Mutations in a minibinder against ribosomal protein bL17

A phenylalanine, set on a helix among arginines and lysines, marked this site on the bacterial large ribosomal subunit protein bL17. Facing it was a 92-residue minibinder with two helices joined by a loop. All structures and binding effects here were computed, not measured.

Target sequence: MRHKRKTVKLQRSQSHRDALLKNLCKSLIEHRRIRTTVAKAKAVRPVVEKLVTLGKKALAAEGANEKEIAAKRVHFARQAFAQLRDKSLVKKLFSEIAVASKDRKGGYTRITKLGQRQSDSAPMAFIEWVDLAAPVGAAVVEDAPAKEEAKAEAEA

Starting binder: DRAERARLEKRVAELEKEMEELDKQFDETWDKLKAVYRAEEELENDDDEGDDYDEEKARLKALIYKYETRLASLYFKYDDKEAERDRIKAAL

Computed backbone of the complex, before any changes:
Amino acid sequence: MRHKRKTVKLQRSQSHRDALLKNLCKSLIEHRRIRTTVAKAKAVRPVVEKLVTLGKKALAAEGANEKEIAAKRVHFARQAFAQLRDKSLVKKLFSEIAVASKDRKGGYTRITKLGQRQSDSAPMAFIEWVDLAAPVGAAVVEDAPAKEEAKAEAEA
Amino acid sequence: DRAERARLEKRVAELEKEMEELDKQFDETWDKLKAVYRAEEELENDDDEGDDYDEEKARLKALIYKYETRLASLYFKYDDKEAERDRIKAAL
């Protein structure tokens, strides 16, 4: 079927939300802890934990011979590259986060509620890796405010 | 004894050269993949796709899969050599 231009604005709005969640996921991998709204923390949790599972499966790959093991490692790692599209983040996911989480069966992140943001009363939270402490005094990456989200939607 | 230490130090040097080459291949593959990602984005942003849209999209997806697979392979080759190097260095 030949691709046609889509005129449905709601699908463009969905695409921008997906991009926001992907950027939050990347930020959590890069910074070990991020501050965002409770809603966004809950939305990104399954995305980042799926990536940790991919990393753990690649690291724990077993097989009858070296070629089978390598193929399984490549199979799972390629999916992480496809999802993140960032070589440094994939390296960090595999070398730090998946390693730290190797003995945990799910629940790789923790959400800690912080109360309301003064600007718009949004309920805020940290989301962080359970098994990998954030550096003391490290800058916490804040999510884009609601105004940035609306701007990105209008720009599409 | 001294000969064995010299042999292990030579092996460490060989591993570090191999790791440097793998890192170079990884970065070269990454640069190619970034170019394919840009081409995919440009194809999807074109308002008037030509008759070859579906074929070009499939071609780009195949290239992306190929380069992502190679990055994954190079990552683990590097990781395996780094682990061997570290084991030898710990024994020295």

That phenylalanine, target Phe81, lay against binder Phe26, Glu68, Leu71 and Ala72. Around it, binder Asp27, Glu40, Glu68 and Asp80 formed salt bridges with target Lys87, Arg85, Arg78 and Arg73, respectively. Each mutation was made in the best binder so far, called the parent sequence, and judged against it.

1. Variant Tyr37Trp was predicted to bind much more loosely than the parent sequence. The first-helix tyrosine had rested against target Arg85, and tryptophan did too. The larger ring may have fitted less well, but the contacts alone did not explain the loss.

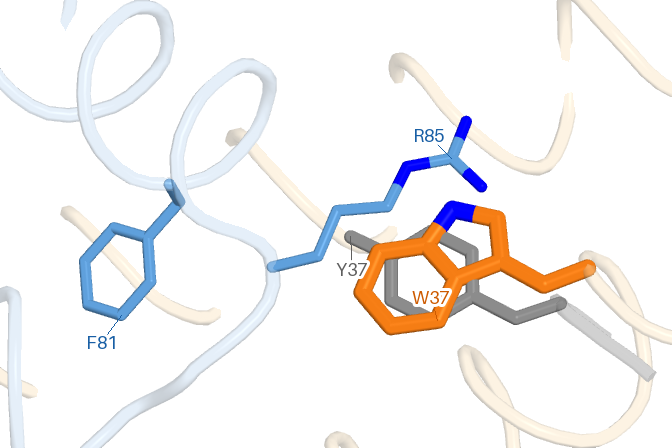
Tyr37Trp with target Phe81 and Arg85, showing the old side chain in gray, the new one in orange and target residues in blue. Each close-up shows one of several predicted models, with close polar atoms joined by dashes; the text counts only contacts that most of the models share.

2. Asp80Met sharply lowered predicted affinity. The second-helix aspartate had paired with target Arg73, and with methionine the binder could not be placed reliably. A neutral side chain probably could not replace that charge pairing.

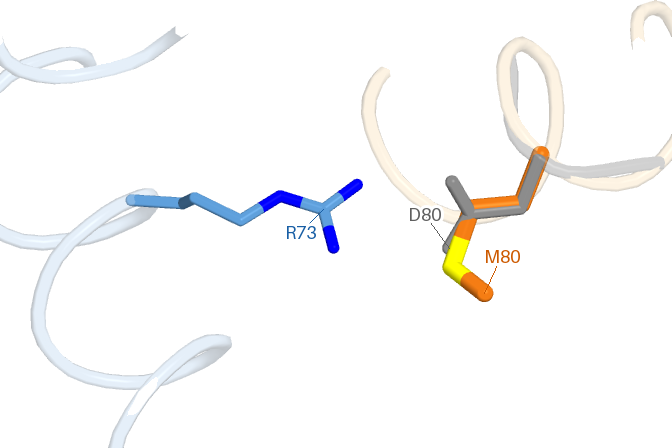
Asp80Met beside target Arg73, with the variant overlaid on the parent's pose.

3. With Tyr75Phe, the expected result was a loss of binding. On the second helix, tyrosine had touched target Lys91 and Phe94, whereas phenylalanine met Phe81, Val90 and Lys91 in a shifted pose. New contacts, including a salt bridge from binder Glu82 to target Lys91, came as binder Trp30 left target Lys87 and binder Leu71 left target Phe81. The hydroxyl may have helped hold the original arrangement.

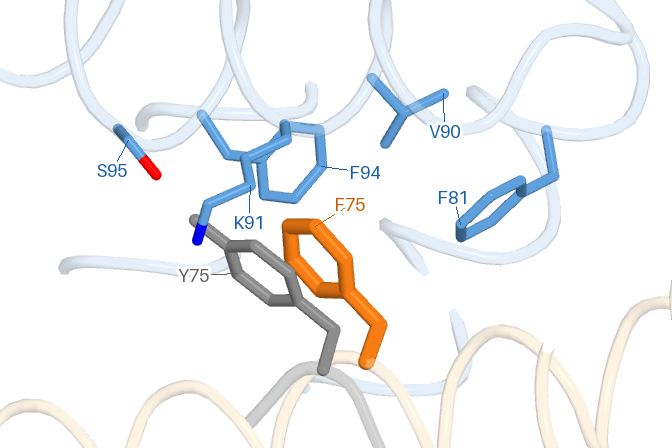
Tyr75Phe among target Phe81, Val90, Lys91 and Phe94.

4. Variant Tyr53Lys was modelled as far looser than the parent sequence. Neither residue at this second-helix position kept a stable contact with the target, yet the binder moved. Direct contacts offered no explanation, though an effect on the binder's own structure was possible.

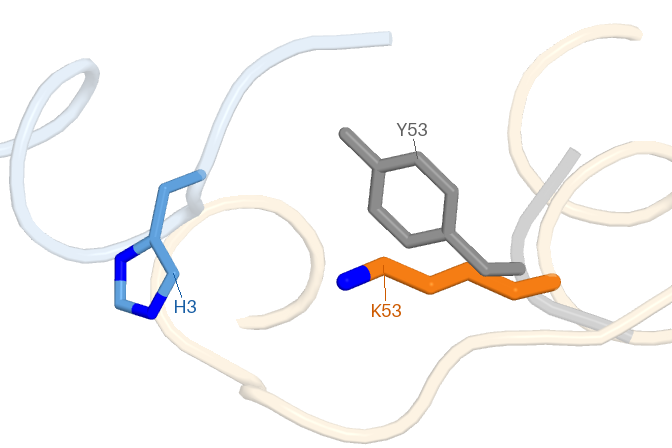
Tyr53Lys with target His3.

5. Glu40Lys cut computed affinity steeply. The first-helix glutamate had formed a salt bridge with target Arg85, while lysine found no lasting partner. Binder Tyr75 gained contact with target Phe81, but that apparently could not offset reversing a charge opposite so basic a surface.

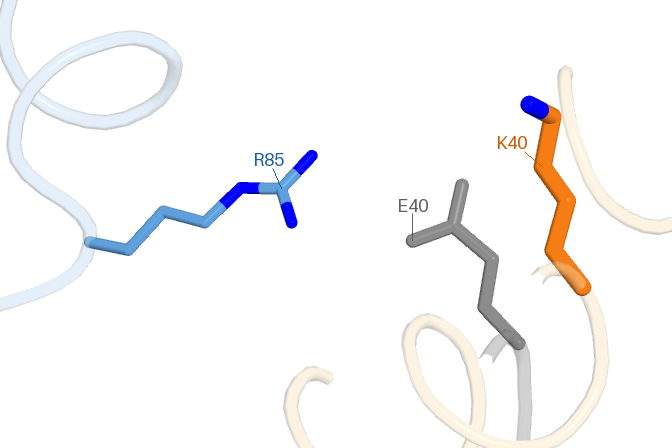
Glu40Lys with target Arg85.

6. When the binder took on Leu71Ile, the prediction was a large loss of binding. Both side chains reached from the second helix to target Phe81, but the pose changed. Isoleucine branches closer to the backbone, so shape probably mattered here beyond hydrophobicity.

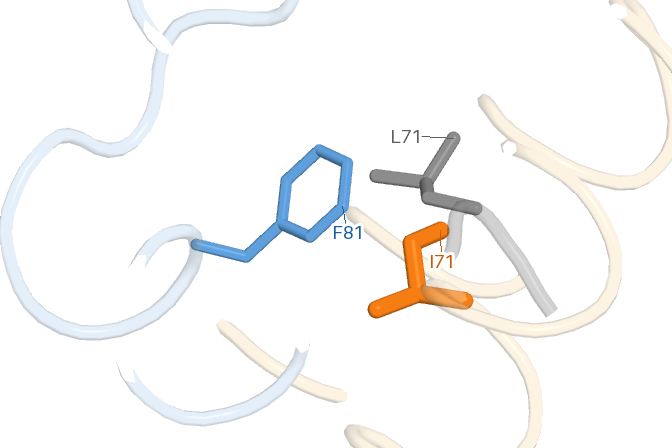
Leu71Ile beside target Phe81.

7. Variant Tyr37Gly was expected to bind far more weakly than the parent sequence. It removed the ring that had lain against target Arg85, and no dependable pose emerged. Glycine also tends to destabilize helices, but alongside the tryptophan result this suggested a preference for a ring of tyrosine's size.

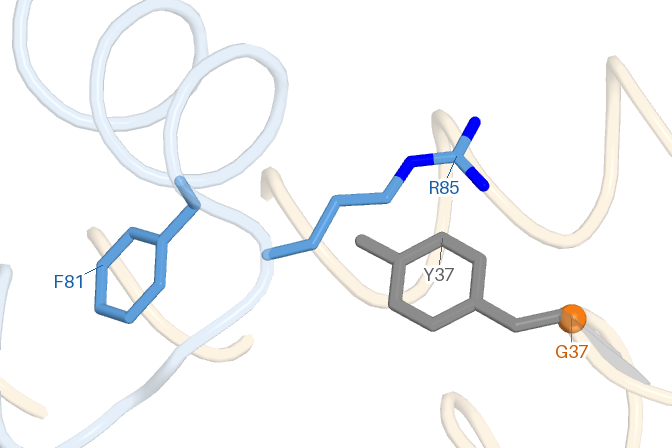
Tyr37Gly with target Phe81 and Arg85, superimposed on the parent's pose.

8. Leu71Phe greatly reduced modelled affinity. Leucine's contact with target Phe81 gave way to an uncertain placement of the binder. Aromatic rings can pack well together, but this position seemed to suit leucine's shape better than either a ring or isoleucine's early branch.

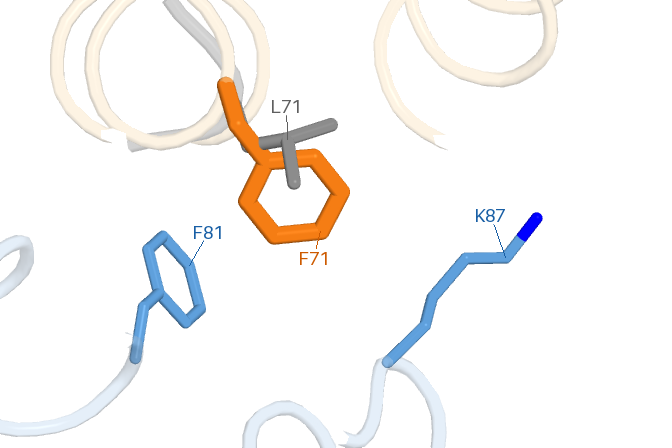
Leu71Phe with target Phe81 and Lys87.

9. With Ala72Met, the predicted result was an improvement in binding. The second-helix alanine had touched target Val74, Ala77 and Phe81. Methionine kept these and reached Arg78 and Val90, its flexible, nonpolar chain presumably filling unused space. Binder Trp30 and Leu33 also met target Phe81 as binder Phe26 withdrew from it, while Trp30 lost target Asp86 and binder Phe76 lost target Phe94. This variant became the parent sequence.

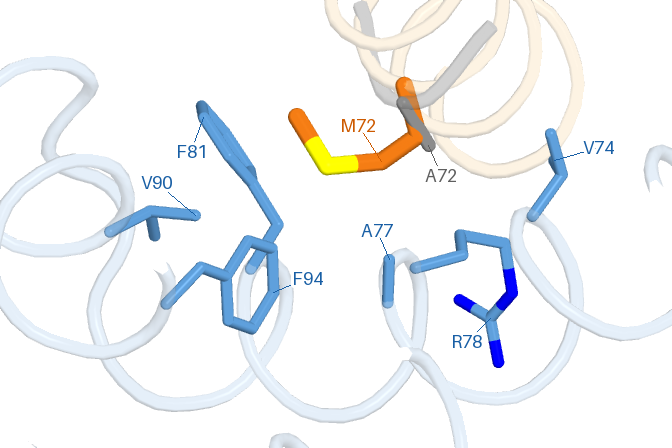
Ala72Met among target Val74, Ala77, Arg78, Phe81, Val90 and Phe94.

10. Variant Glu68Asp was computed to be much looser than the new parent sequence. The second-helix glutamate had paired with target Arg78 while lying against it, Phe81 and Ala82. Aspartate left the pose unresolved. It kept the charge but was one methylene shorter, which pointed to a need for reach.

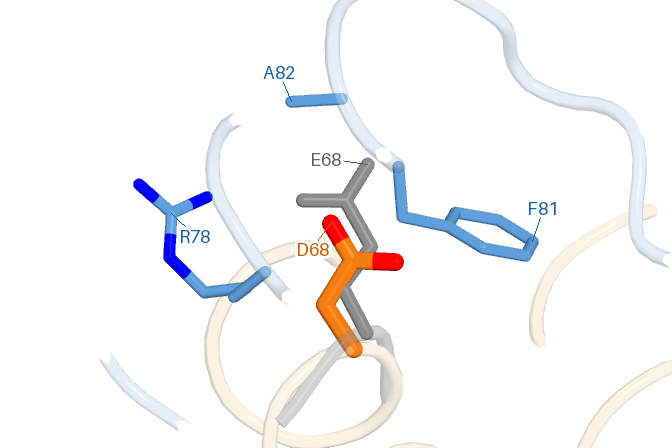
Glu68Asp with target Arg78, Phe81 and Ala82, overlaid on the parent's pose.

11. Asp80Met, now in the binder carrying Met72, again lowered predicted affinity sharply. The acid that bridged to target Arg73 was gone, and the binder had no reliable placement. The added packing at position 72 apparently did not make that bridge dispensable.

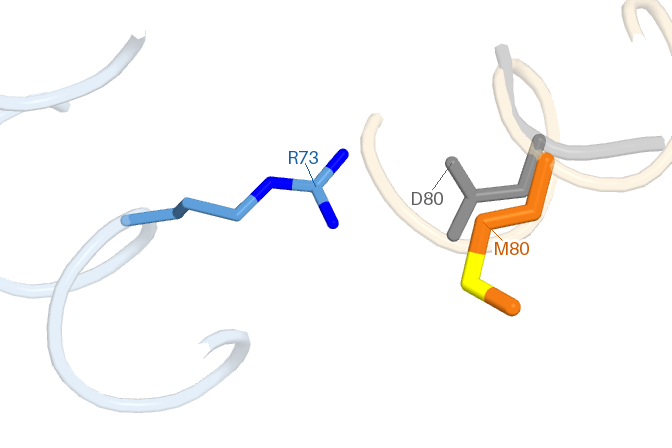
Asp80Met beside target Arg73, superimposed on the pose of the Met72 parent.

12. When the binder took on Glu49Trp, the modelled result was stronger binding. This loop glutamate had made no persistent target contact, whereas tryptophan lay against target Lys4 and Val8. Its broad ring could cover the valine and the lysine's aliphatic stem, plausibly extending the interface. The mutation joined Ala72Met in the parent sequence.

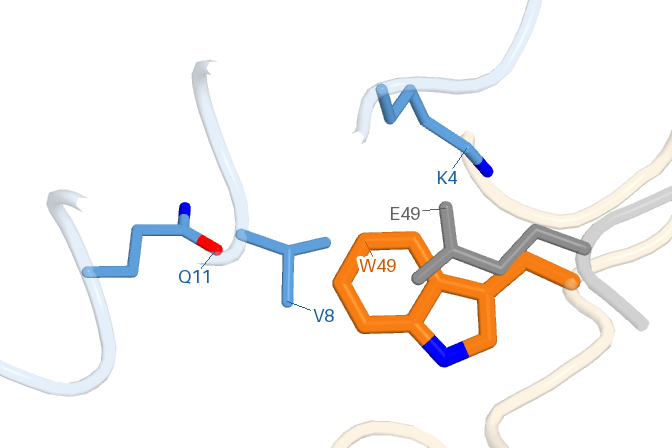
Glu49Trp with target Lys4, Val8 and Gln11, with the previous binder overlaid on the new pose.

13. Variant Glu68Asp, repeated with Trp49 present, was predicted to be far looser than the parent sequence. Glutamate's salt bridge to target Arg78 and its packing against Phe81 and Ala82 again gave way to an uncertain pose. The loop contact did not seem to compensate for the shorter acid.

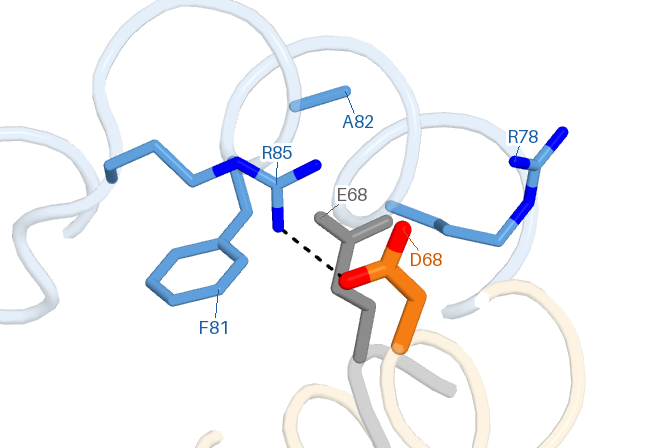
Glu68Asp with target Arg78, Phe81, Ala82 and Arg85.

14. Asp46Pro brought computed affinity down steeply. Neither loop residue held a steady contact with the target, but the binder changed position. The contacts left this unexplained, although proline's restricted backbone might have reshaped the loop carrying binder Trp49.

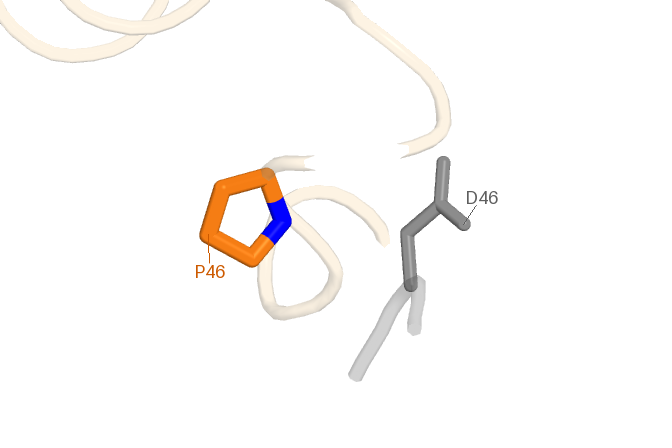
Asp46Pro, with the previous binder overlaid on the variant's pose and no target residue near enough to draw.

15. With Phe76Val, the expected result was a severe loss of binding. The second-helix ring had covered target Arg73, Val74 and Ala77, and valine gave no trustworthy pose. It was probably too short to span that patch, and it is also less favorable in a helix.

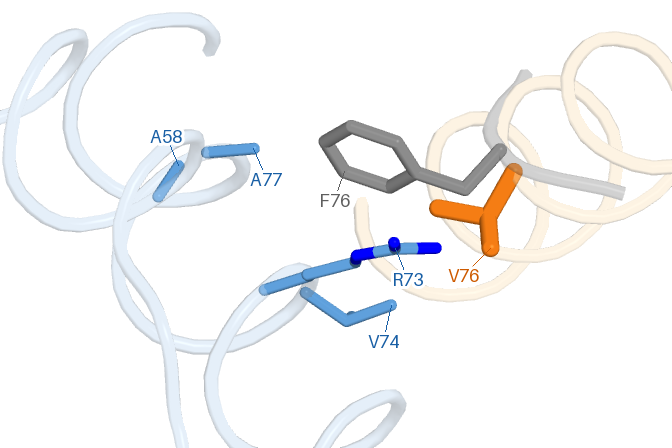
Phe76Val with target Ala58, Arg73, Val74 and Ala77, superimposed on the parent's pose.

16. Variant Leu33Lys was modelled as binding much more weakly than the parent sequence. This first-helix leucine had touched target Phe81 since the arrival of Met72, and with lysine the binder's placement became doubtful. A positive charge likely suited neither that nonpolar contact nor its basic surroundings.

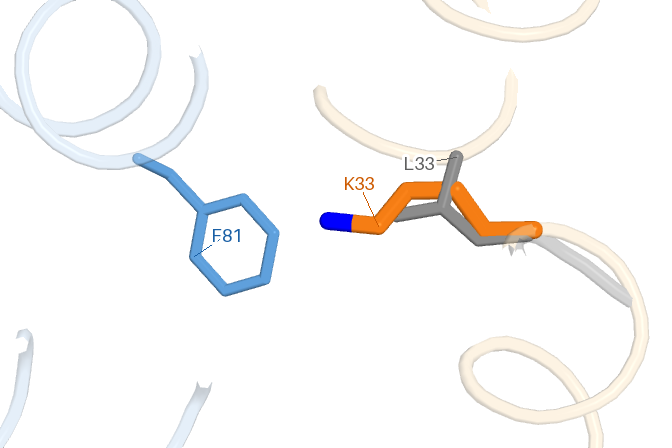
Leu33Lys beside target Phe81, overlaid on the parent's pose.

The best design overall was Ala72Met + Glu49Trp, predicted to bind far better than the starting binder, with a confidently modelled interface.

Final binder: DRAERARLEKRVAELEKEMEELDKQFDETWDKLKAVYRAEEELENDDDWGDDYDEEKARLKALIYKYETRLMSLYFKYDDKEAERDRIKAAL

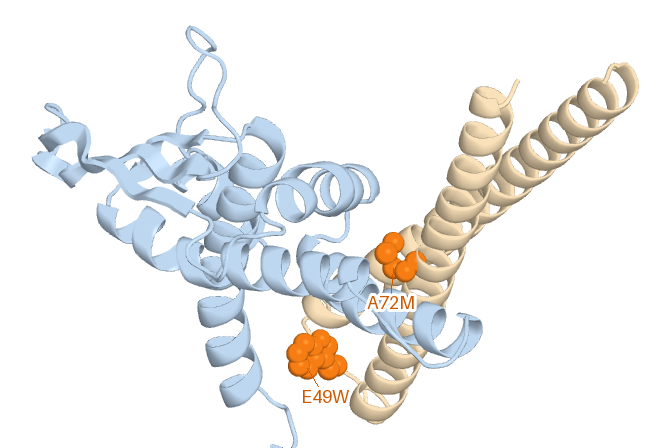
The whole final complex, with the target in pale blue, the binder in pale orange and the side chains from Ala72Met + Glu49Trp as orange spheres.

For this target, the predictions favored close packing around Phe81, supplied by binder Trp30, Leu33, Leu71, Met72 and the stem of Glu68. Among the residues tried, they preferred leucine at binder positions 33 and 71 and a long, flexible, nonpolar chain at 72. Farther out they favored aromatic rings: Tyr37 against target Arg85, Tyr75 against target Lys91 and Phe94, Phe76 across target Arg73, Val74 and Ala77, and Trp49 on target Lys4 and Val8.

They also favored acids facing the basic rim, with binder Glu40, Glu68 and Asp80 meeting target Arg85, Arg78 and Arg73. The bridge from binder Asp27 to target Lys87 persisted but went untested. The changes to avoid, by these predictions, were removing, reversing or shortening the tested acids, putting lysine against target Phe81, reshaping binder residues 37, 71, 75 or 76, and introducing proline at 46 or lysine at 53, even though neither position steadily touched the target.